The starting design was a 124-residue nanobody that sat against a mostly helical surface of the bacterial sulfur reduction protein DsrE.

Target sequence: MELTMIICQNVPEVIWNAFRLANMMLEEMDDVSIFLNGPSVKYQDLDSEQFPLNELAKIFTLSEGRLFA

Starting nanobody: QVQLQESGGGLVQAGGSLRLSCTTSGFSVYVGNYSWFRQAPGEEREFVGEIRVLRDSTRYADSVKGRFTISRDNAKNTFYLQMNSLKTEDTAVYYCARSGTFRDSDSAEDYDPWGQGTQVTVSS

In silico complex, binder last:
């Protein structure tokens, strides 16, 4: 199965949940693309202990997830 | 960051059994998958087996299939390698490692982080 997600907001929890869903699908051997639109392109600035976006993005890309900005 | 520590290594006679433990600590936002590798002197690290935590499934190298079993105890953040019917060729330093990808890989370069290793010596 293929999924494309478009993230338009720079709200840390929204981006965090999107990456969590994406990684769950990659673990099931599905194909996932994430398109960062607008202010979400700077998601790395929102990384925190509560919302560890950089760690989730790392496993996403290492698991053949496609990340577009 | 996740940290890993192996324990349970030692000296055992051929045909015997030994159980290794890998205790995890620290924080990660995904559960991840965990593998055992082993390294004999002068050789590269060899894949032994992996547990896929969310799928609750395991896979093994052909050389240990049927003799080794990986399990986990969620309450203790610990993974086990039960080694039965040990042979002298199982002598090695055993490492646990966390997969850096959700795809299957037998290549050590796809794993990070690693434990420090525990020695298993099988005597005849």
């Amino acid at each position: 199965m293929e999924l494309t997600m478009i993230i338009c907001q720079n709200v840390p929890e929204v981006i965090w949940n999107a990456f969590r869903l994406a990684n769950m699908m990659l673990e099931e051997m599905d194909d996932v693309s994430i398109f960062l639109n607008g202010p979400s392109v700077k998601y790395q600035d929102l990384d925190s202990e509560q919302f560890p976006l950089n760690e989730l993005a790392k496993i996403f890309t290492l698991s053949e997830g496609r990340l577009f900005a | 960051q996740v940290q890993l520590q192996e324990s349970g290594g030692g000296l055992v006679q051929a045909g015997g059994s030994l159980r290794l433990s890998c205790t995890t600590s620290g924080f990660s936002v995904y559960v991840g998958n965990y593998s055992w590798f082993r390294q004999a002197p002068g050789e590269e690290r060899e894949f032994v087996g992996e547990i896929r935590v969310l799928r609750d499934s395991t896979r093994y190298a052909d050389s240990v299939k049927g003799r080794f079993t990986i399990s986990r105890d969620n309450a203790k953040n610990t993974f086990y390698l039960q080694m039965n019917s040990l042979k002298t060729e199982d002598t090695a330093v055993y490492y646990c490692a966390r997969s850096g990808t959700f795809r299957d890989s037998d290549s050590a370069e796809d794993y990070d982080p690693w434990g420090q290793g525990t020695q298993v010596t099988v005597s005849s």

Numbering runs sequentially along each chain, without an antibody scheme. In CDR1, Val29 and Tyr30 covered target Pro52, Glu55, Leu56 and Ile59. In CDR2, Leu54 rested on target Glu27, and Arg55 formed a salt bridge with target Glu28. CDR3 placed Phe102 among target Asn23, Leu26, Glu27, Ile59 and Ser63, and paired Arg103 with target Glu64. All structures and outcomes here are model predictions, untested by experiment.

In round 1, with Leu54 to Tyr in place, predicted binding rose, and the variant became the parent sequence. Leucine had reached only target Glu27. Tyrosine also lay against target Asn23 and Met24 and made a backbone hydrogen bond to Glu27. The larger ring probably covered this helix better, although CDR1 contacts shifted too.

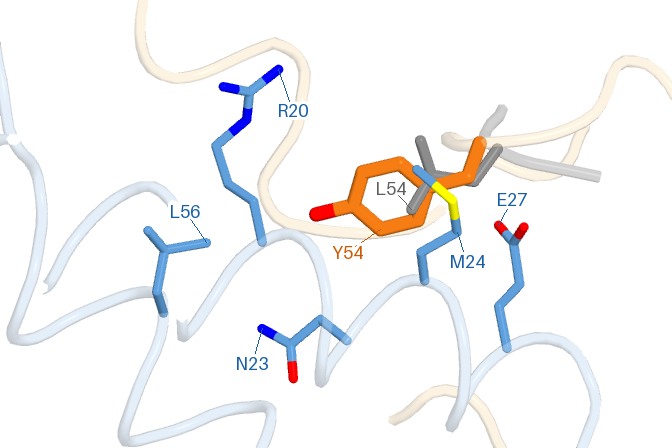
Leu54 (gray, overlaid on the new pose) to Tyr (orange), with target Arg20, Asn23, Met24, Glu27 and Leu56 in blue. Here and below, any dashes link polar atoms that lie close in one sampled model; the text counts only contacts that most of the models share.

In round 2, Arg52 to Ser appeared to boost modelled binding and was kept. Arginine had leaned on target Glu27 and bonded to its backbone. Serine hydrogen-bonded to that glutamate, as binder Asn33 now did too, while CDR2 lost backbone bonds to it. A small hydroxyl side chain may have let the carboxylate settle among polar partners.

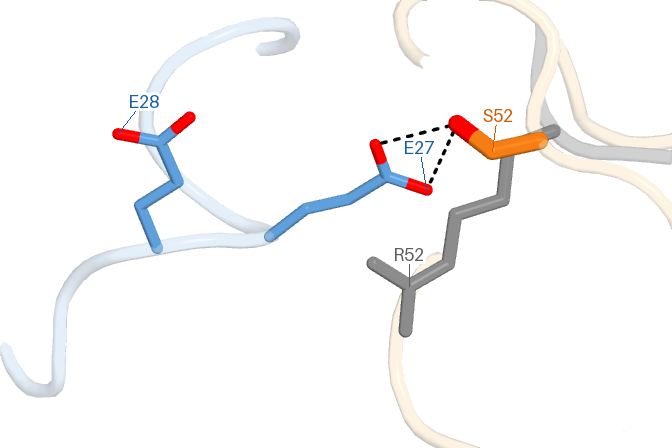
Arg52 to Ser, beside target Glu27 and Glu28.

Round 3 combined Gly32 to Tyr, Arg55 to Leu and Asp104 to Pro. The predicted interaction suffered, so the parent sequence stayed. Where glycine had grazed target Ile59, tyrosine packed against it and hydrogen-bonded to target Glu55. Pro104 brushed target Met29, and Leu55 lacked arginine's salt bridge to target Glu27. Binder Phe27, Ser28 and Val31 also lost contacts, leaving no single clear cause.

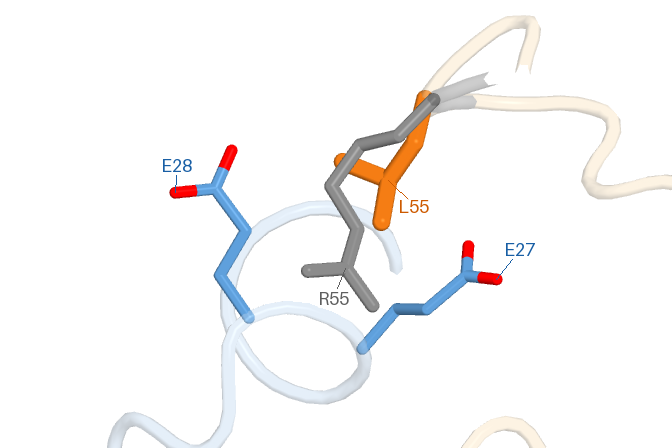
Arg55 to Leu, beside target Glu27 and Glu28.

Round 4 tried Gly32 to Tyr, Gly100 to Lys and Phe102 to Val. In the model, this variant seemed to bind more strongly than the parent sequence, which it replaced. Tyr32 again covered target Glu55 and Ile59, while Lys100, like glycine, hardly met the target. Val102 gave up packing against target Ile59 and Ser63 but reached Leu26 and kept the backbone bond to Ser63. A smaller residue there may have complemented Tyr32, though no swap was isolated.

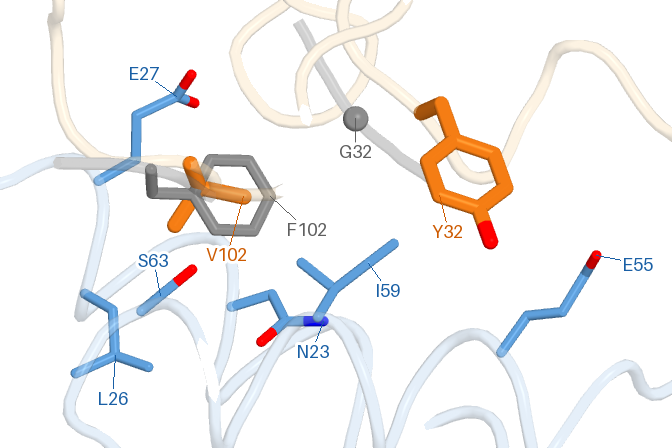
Phe102 to Val and Gly32 to Tyr, with target Leu26, Glu55, Ile59 and Ser63.

Round 5 modified the binder through Lys100 to Pro, Thr101 to Ser and Val102 to Phe, and its predicted affinity fell sharply. The variant was dropped. Thr101 had rested on target Leu62 and Ser63, but the new binder could not be placed reliably, so contacts cannot explain the fall. Phe102 had been tolerated earlier; proline's restricted backbone is one possible cause.

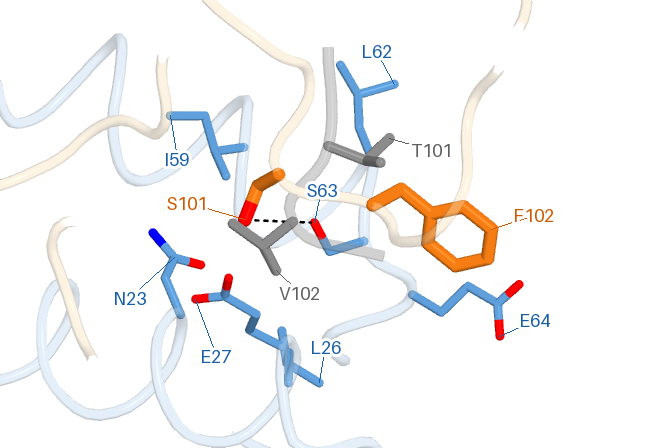
Val102 to Phe and Thr101 to Ser, with target Asn23, Leu26, Leu62 and Ser63.

In round 6, with Val31 to Glu, Tyr54 to Asn and Lys100 to Arg in place, computed binding fell steeply, and none was kept. Valine had packed against target Leu56 and Ile59, whereas glutamate found no stable partner. Asn54 only skimmed target Glu27, abandoning the ring's hold on Asn23, Met24 and Leu56. Arg100 reached target Leu62, apparently too little to offset the lost hydrophobic packing.

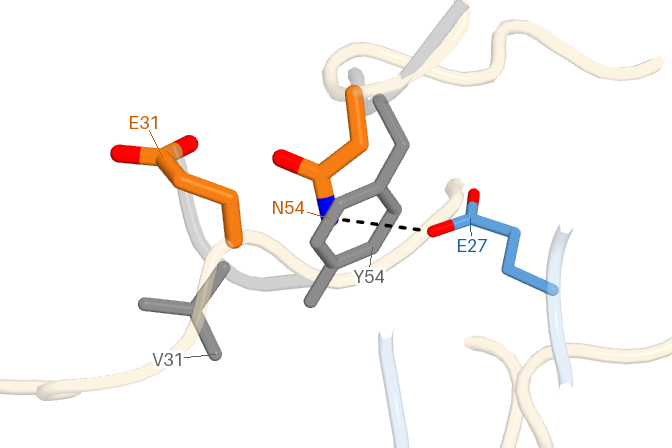
Tyr54 to Asn and Val31 to Glu, with target Glu27 and the old binder overlaid on the new pose.

In round 7, Tyr30 to Asn, Arg55 to Leu and Thr101 to His together appeared to boost predicted binding, and all were carried forward. Tyr30 had no lasting contact by then, while Asn30 made a backbone hydrogen bond to target Arg20. Leu55 still lay on target Glu27 and Glu28, without the salt bridge, and His101 covered target Leu62 and Ser63 as threonine had. The new bond may have helped, but the credit belongs to the set.

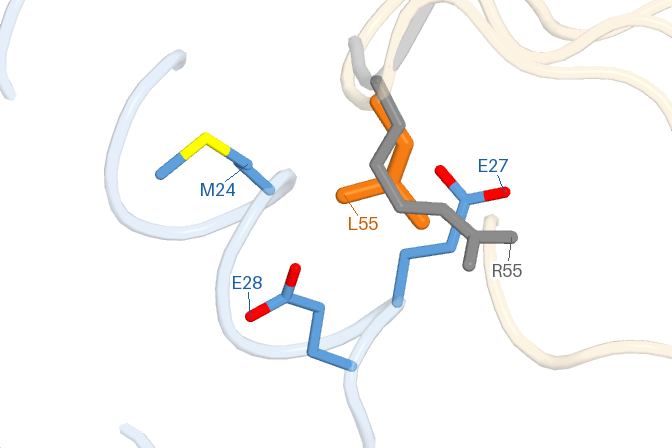
Arg55 to Leu, with target Met24, Glu27 and Glu28.

Round 8 combined Asn33 to His, Val102 to Tyr and Arg103 to Ile. The modelled interaction suffered badly, and the parent sequence stood. No trustworthy pose emerged, so only the old contacts offer clues. Asn33 had hydrogen-bonded to target Glu27, and Val102 had nestled against target Leu26. Arg103 had bonded to the target backbone at Leu26, Asp30 and Ser63 and paired with Glu64, chemistry that an isoleucine side chain cannot supply.

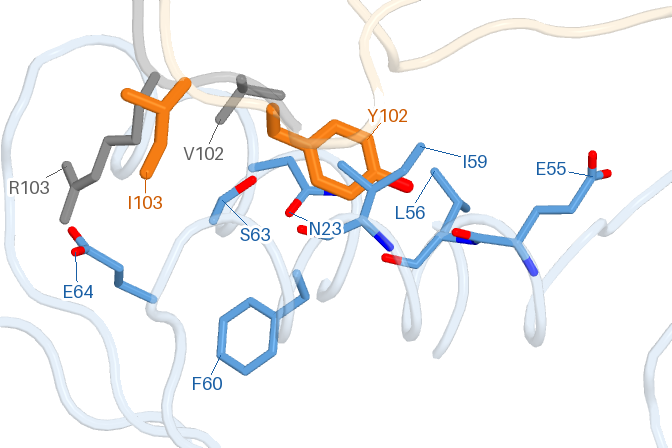
Val102 to Tyr and Arg103 to Ile, overlaid on the earlier pose, with target Asn23, Ile59, Ser63 and Glu64.

Round 9 tried Tyr32 to Leu, Tyr54 to Leu and Leu55 to Lys. This variant was predicted to bind much less strongly than the parent sequence and was set aside. Leu32 kept target Ile59 but lost Glu55, and Leu54 kept target Met24 but lost Arg20, Asn23 and Leu56. Lys55 touched the same glutamates as leucine without forming a salt bridge. Leucines apparently could not span the surfaces the rings had covered.

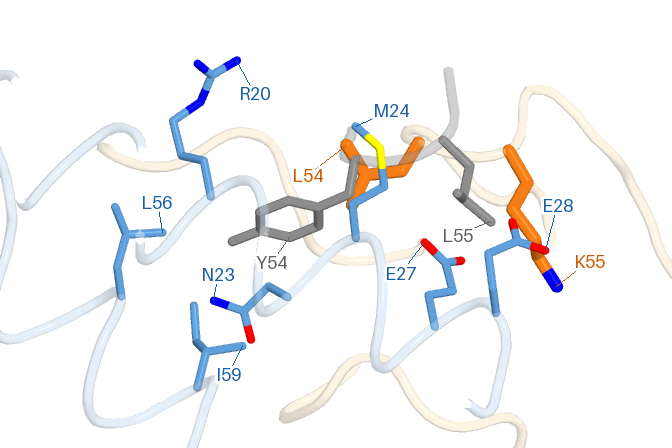
Tyr54 to Leu and Leu55 to Lys, with target Arg20, Met24, Glu27 and Glu28.

Round 10 modified the binder through Val102 to Lys alone, and its expected affinity fell, so valine stayed. Lysine gained a salt bridge to target Glu27 but left Leu26. Binder Tyr54 also slipped off target Asn23 and Leu56, and Asn30 lost its bond to target Arg20. The charge pair probably did not repay the disturbed packing and the cost of partly burying a lysine.

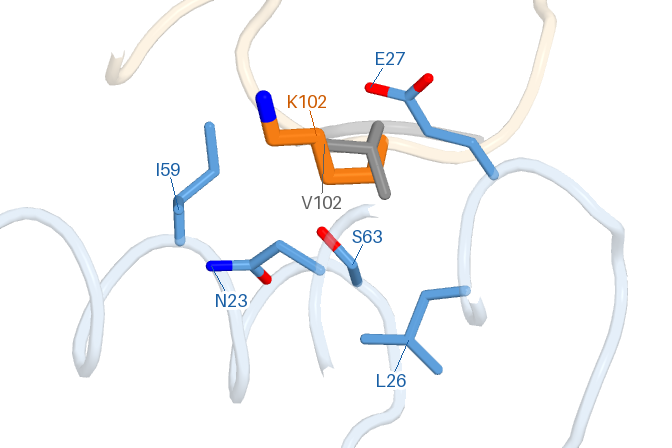
Val102 to Lys, among target Asn23, Leu26, Glu27, Ile59 and Ser63.

In round 11, with Val29 to Ser, Asp104 to Pro and Ala108 to Val in place, predicted binding rose, giving a new parent sequence. Binder positions 29 and 108 had no stable target contact before or after. Asp104 had held a negative charge near target Glu27, whereas proline lightly touched Glu27 and Met29. Relief of that repulsion is a plausible reason, though Pro104 was never tried alone and had been in round 3's unsuccessful set.

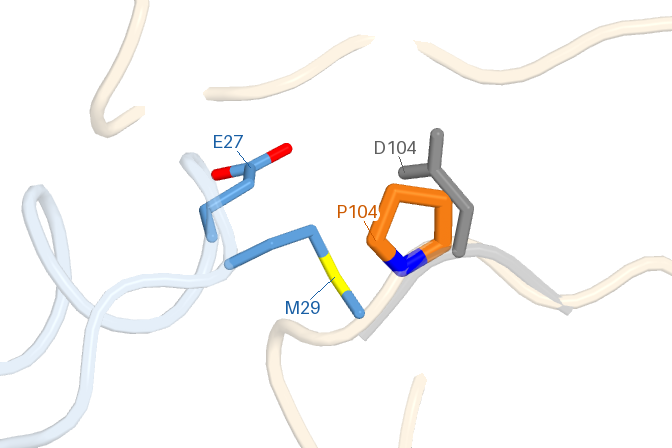
Asp104 to Pro, near target Glu27 and Met29.

In round 12, Tyr54 to Gln appeared to compromise computed binding and was not kept. Tyrosine had spanned target Arg20, Asn23, Met24 and Leu56, of which glutamine retained only Met24. Together with round 1, this single swap suggested that the patch suits a broad, flat ring better than a narrower chain, polar or not.

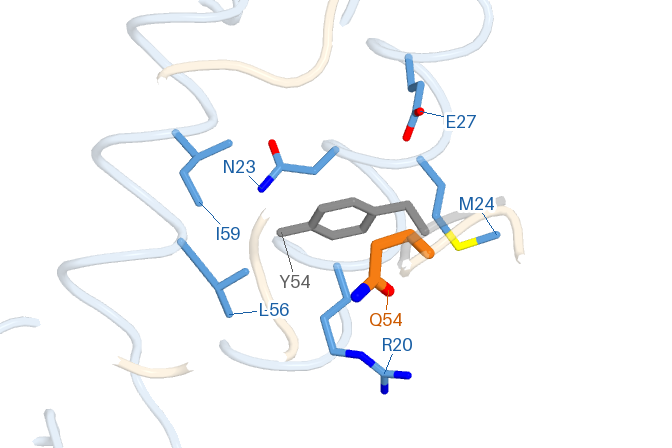
Tyr54 to Gln, with target Arg20, Asn23, Met24 and Leu56.

Round 13 combined Val31 to Thr, Tyr54 to Arg and Arg103 to His. The predicted interaction suffered greatly, and the variant was discarded. Thr31 traded target Ile59 for a hydrogen bond to Glu55, and Arg54 traded most of the ring's packing for a salt bridge to target Glu27. His103 held only target Ser63, losing the salt bridges to Asp31 and Glu64 and the backbone bonds to Leu26 and Asp30. Histidine was probably too short and too weakly charged to stand in.

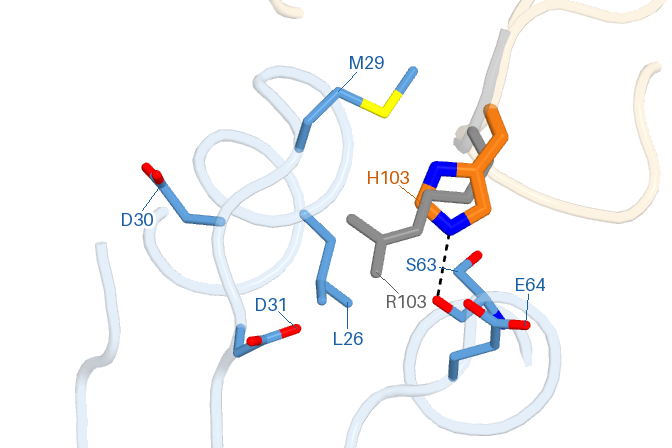
Arg103 to His, with target Leu26, Asp30, Asp31, Ser63 and Glu64.

Round 14 modified the binder through Asn33 to Arg, Ser52 to Lys and Lys100 to Leu, and its modelled affinity plunged, leaving the parent sequence unchanged. Asn33 and Ser52 had both hydrogen-bonded to target Glu27, while Lys100 had been peripheral. Two long cations may have crowded that glutamate, but without a dependable pose this remains a guess.

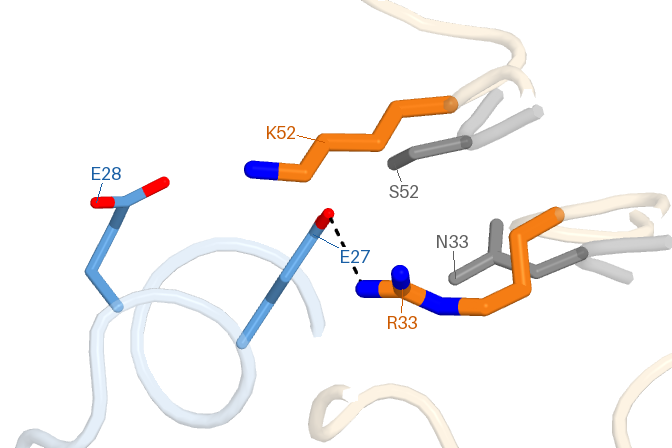
Ser52 to Lys and Asn33 to Arg, with target Glu27 and Glu28.

Round 15 tried Tyr32 to Leu, Tyr54 to Leu and His101 to Thr. In the model, the variant seemed to bind less strongly than the parent sequence, which was retained. Thr101 preserved histidine's contacts. Leu32 again lost target Glu55, Leu54 lost target Arg20 and Leu56, and binder Ser28 came away from target Pro52 and Glu55. As in round 9, the missing rings were the likelier cause.

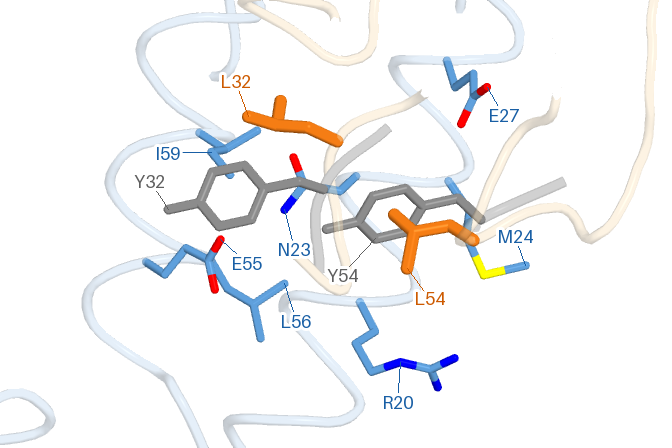
Tyr54 to Leu and Tyr32 to Leu, with target Arg20, Met24, Glu55, Leu56 and Ile59.

In round 16, Ser28 to Thr, Tyr32 to Phe and Tyr54 to Phe appeared to compromise predicted binding and were not adopted. Both phenylalanines kept the tyrosines' packing, but Phe32 lacked the hydroxyl to bond with target Glu55. Thr28 lost serine's bonds to that glutamate and its contact with target Pro52. This pointed to the polar contacts around target Glu55, though the swaps were not separated.

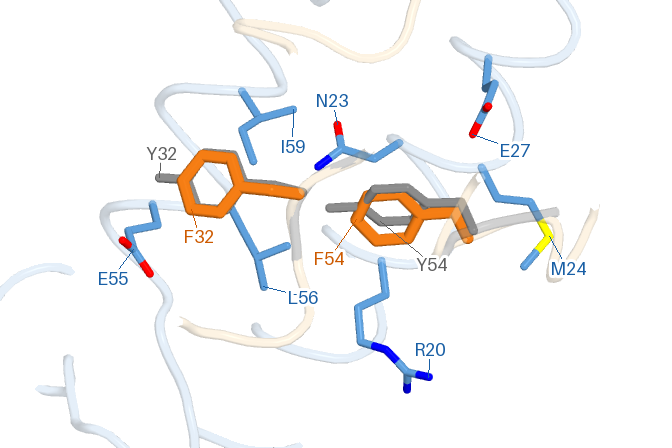
Tyr54 to Phe and Tyr32 to Phe, with target Arg20, Met24, Glu55, Leu56 and Ile59.

The best design came from round 11, with a confidently modelled interface and far better predicted binding than the start. It carried Ser29, Asn30, Tyr32, Ser52, Tyr54, Leu55, Lys100, His101, Val102, Pro104 and Val108.

Final nanobody: QVQLQESGGGLVQAGGSLRLSCTTSGFSSNVYNYSWFRQAPGEEREFVGEISVYLDSTRYADSVKGRFTISRDNAKNTFYLQMNSLKTEDTAVYYCARSKHVRPSDSVEDYDPWGQGTQVTVSS

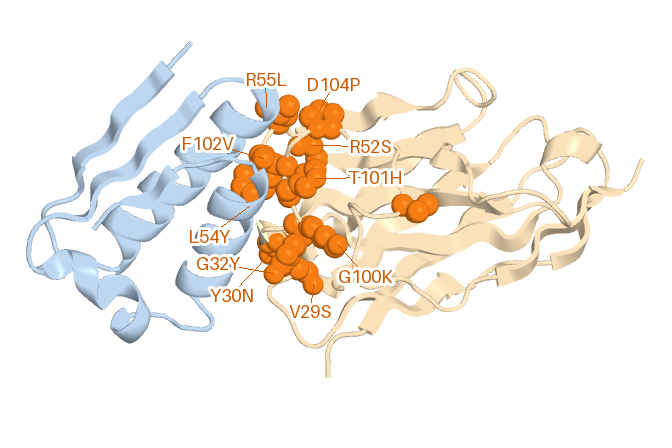
The final complex, with the target pale blue, the binder pale orange and the changed side chains as orange spheres.

Against this target, the predictions favor a broad aromatic ring at binder position 54, over target Arg20, Asn23, Met24 and Leu56, and a small hydrogen-bond donor at 52, joining Asn33 around target Glu27. At 102 they prefer a compact hydrophobic residue against target Leu26. Those three positions have support from single swaps. Combined swaps and contacts also favor Ser28 and Tyr32 bonding to target Glu55, Val31 on target Leu56 and Ile59, and Arg103 reaching the target's backbone, Asp31 and Glu64. Binder positions 55 and 101 look more permissive. The predictions discourage shrinking either interface tyrosine, shortening Arg103 or leaving an acid at 104. They also discourage adding cations simply because the target surface is acidic, since new salt bridges to target Glu27 did not rescue variants that lost packing.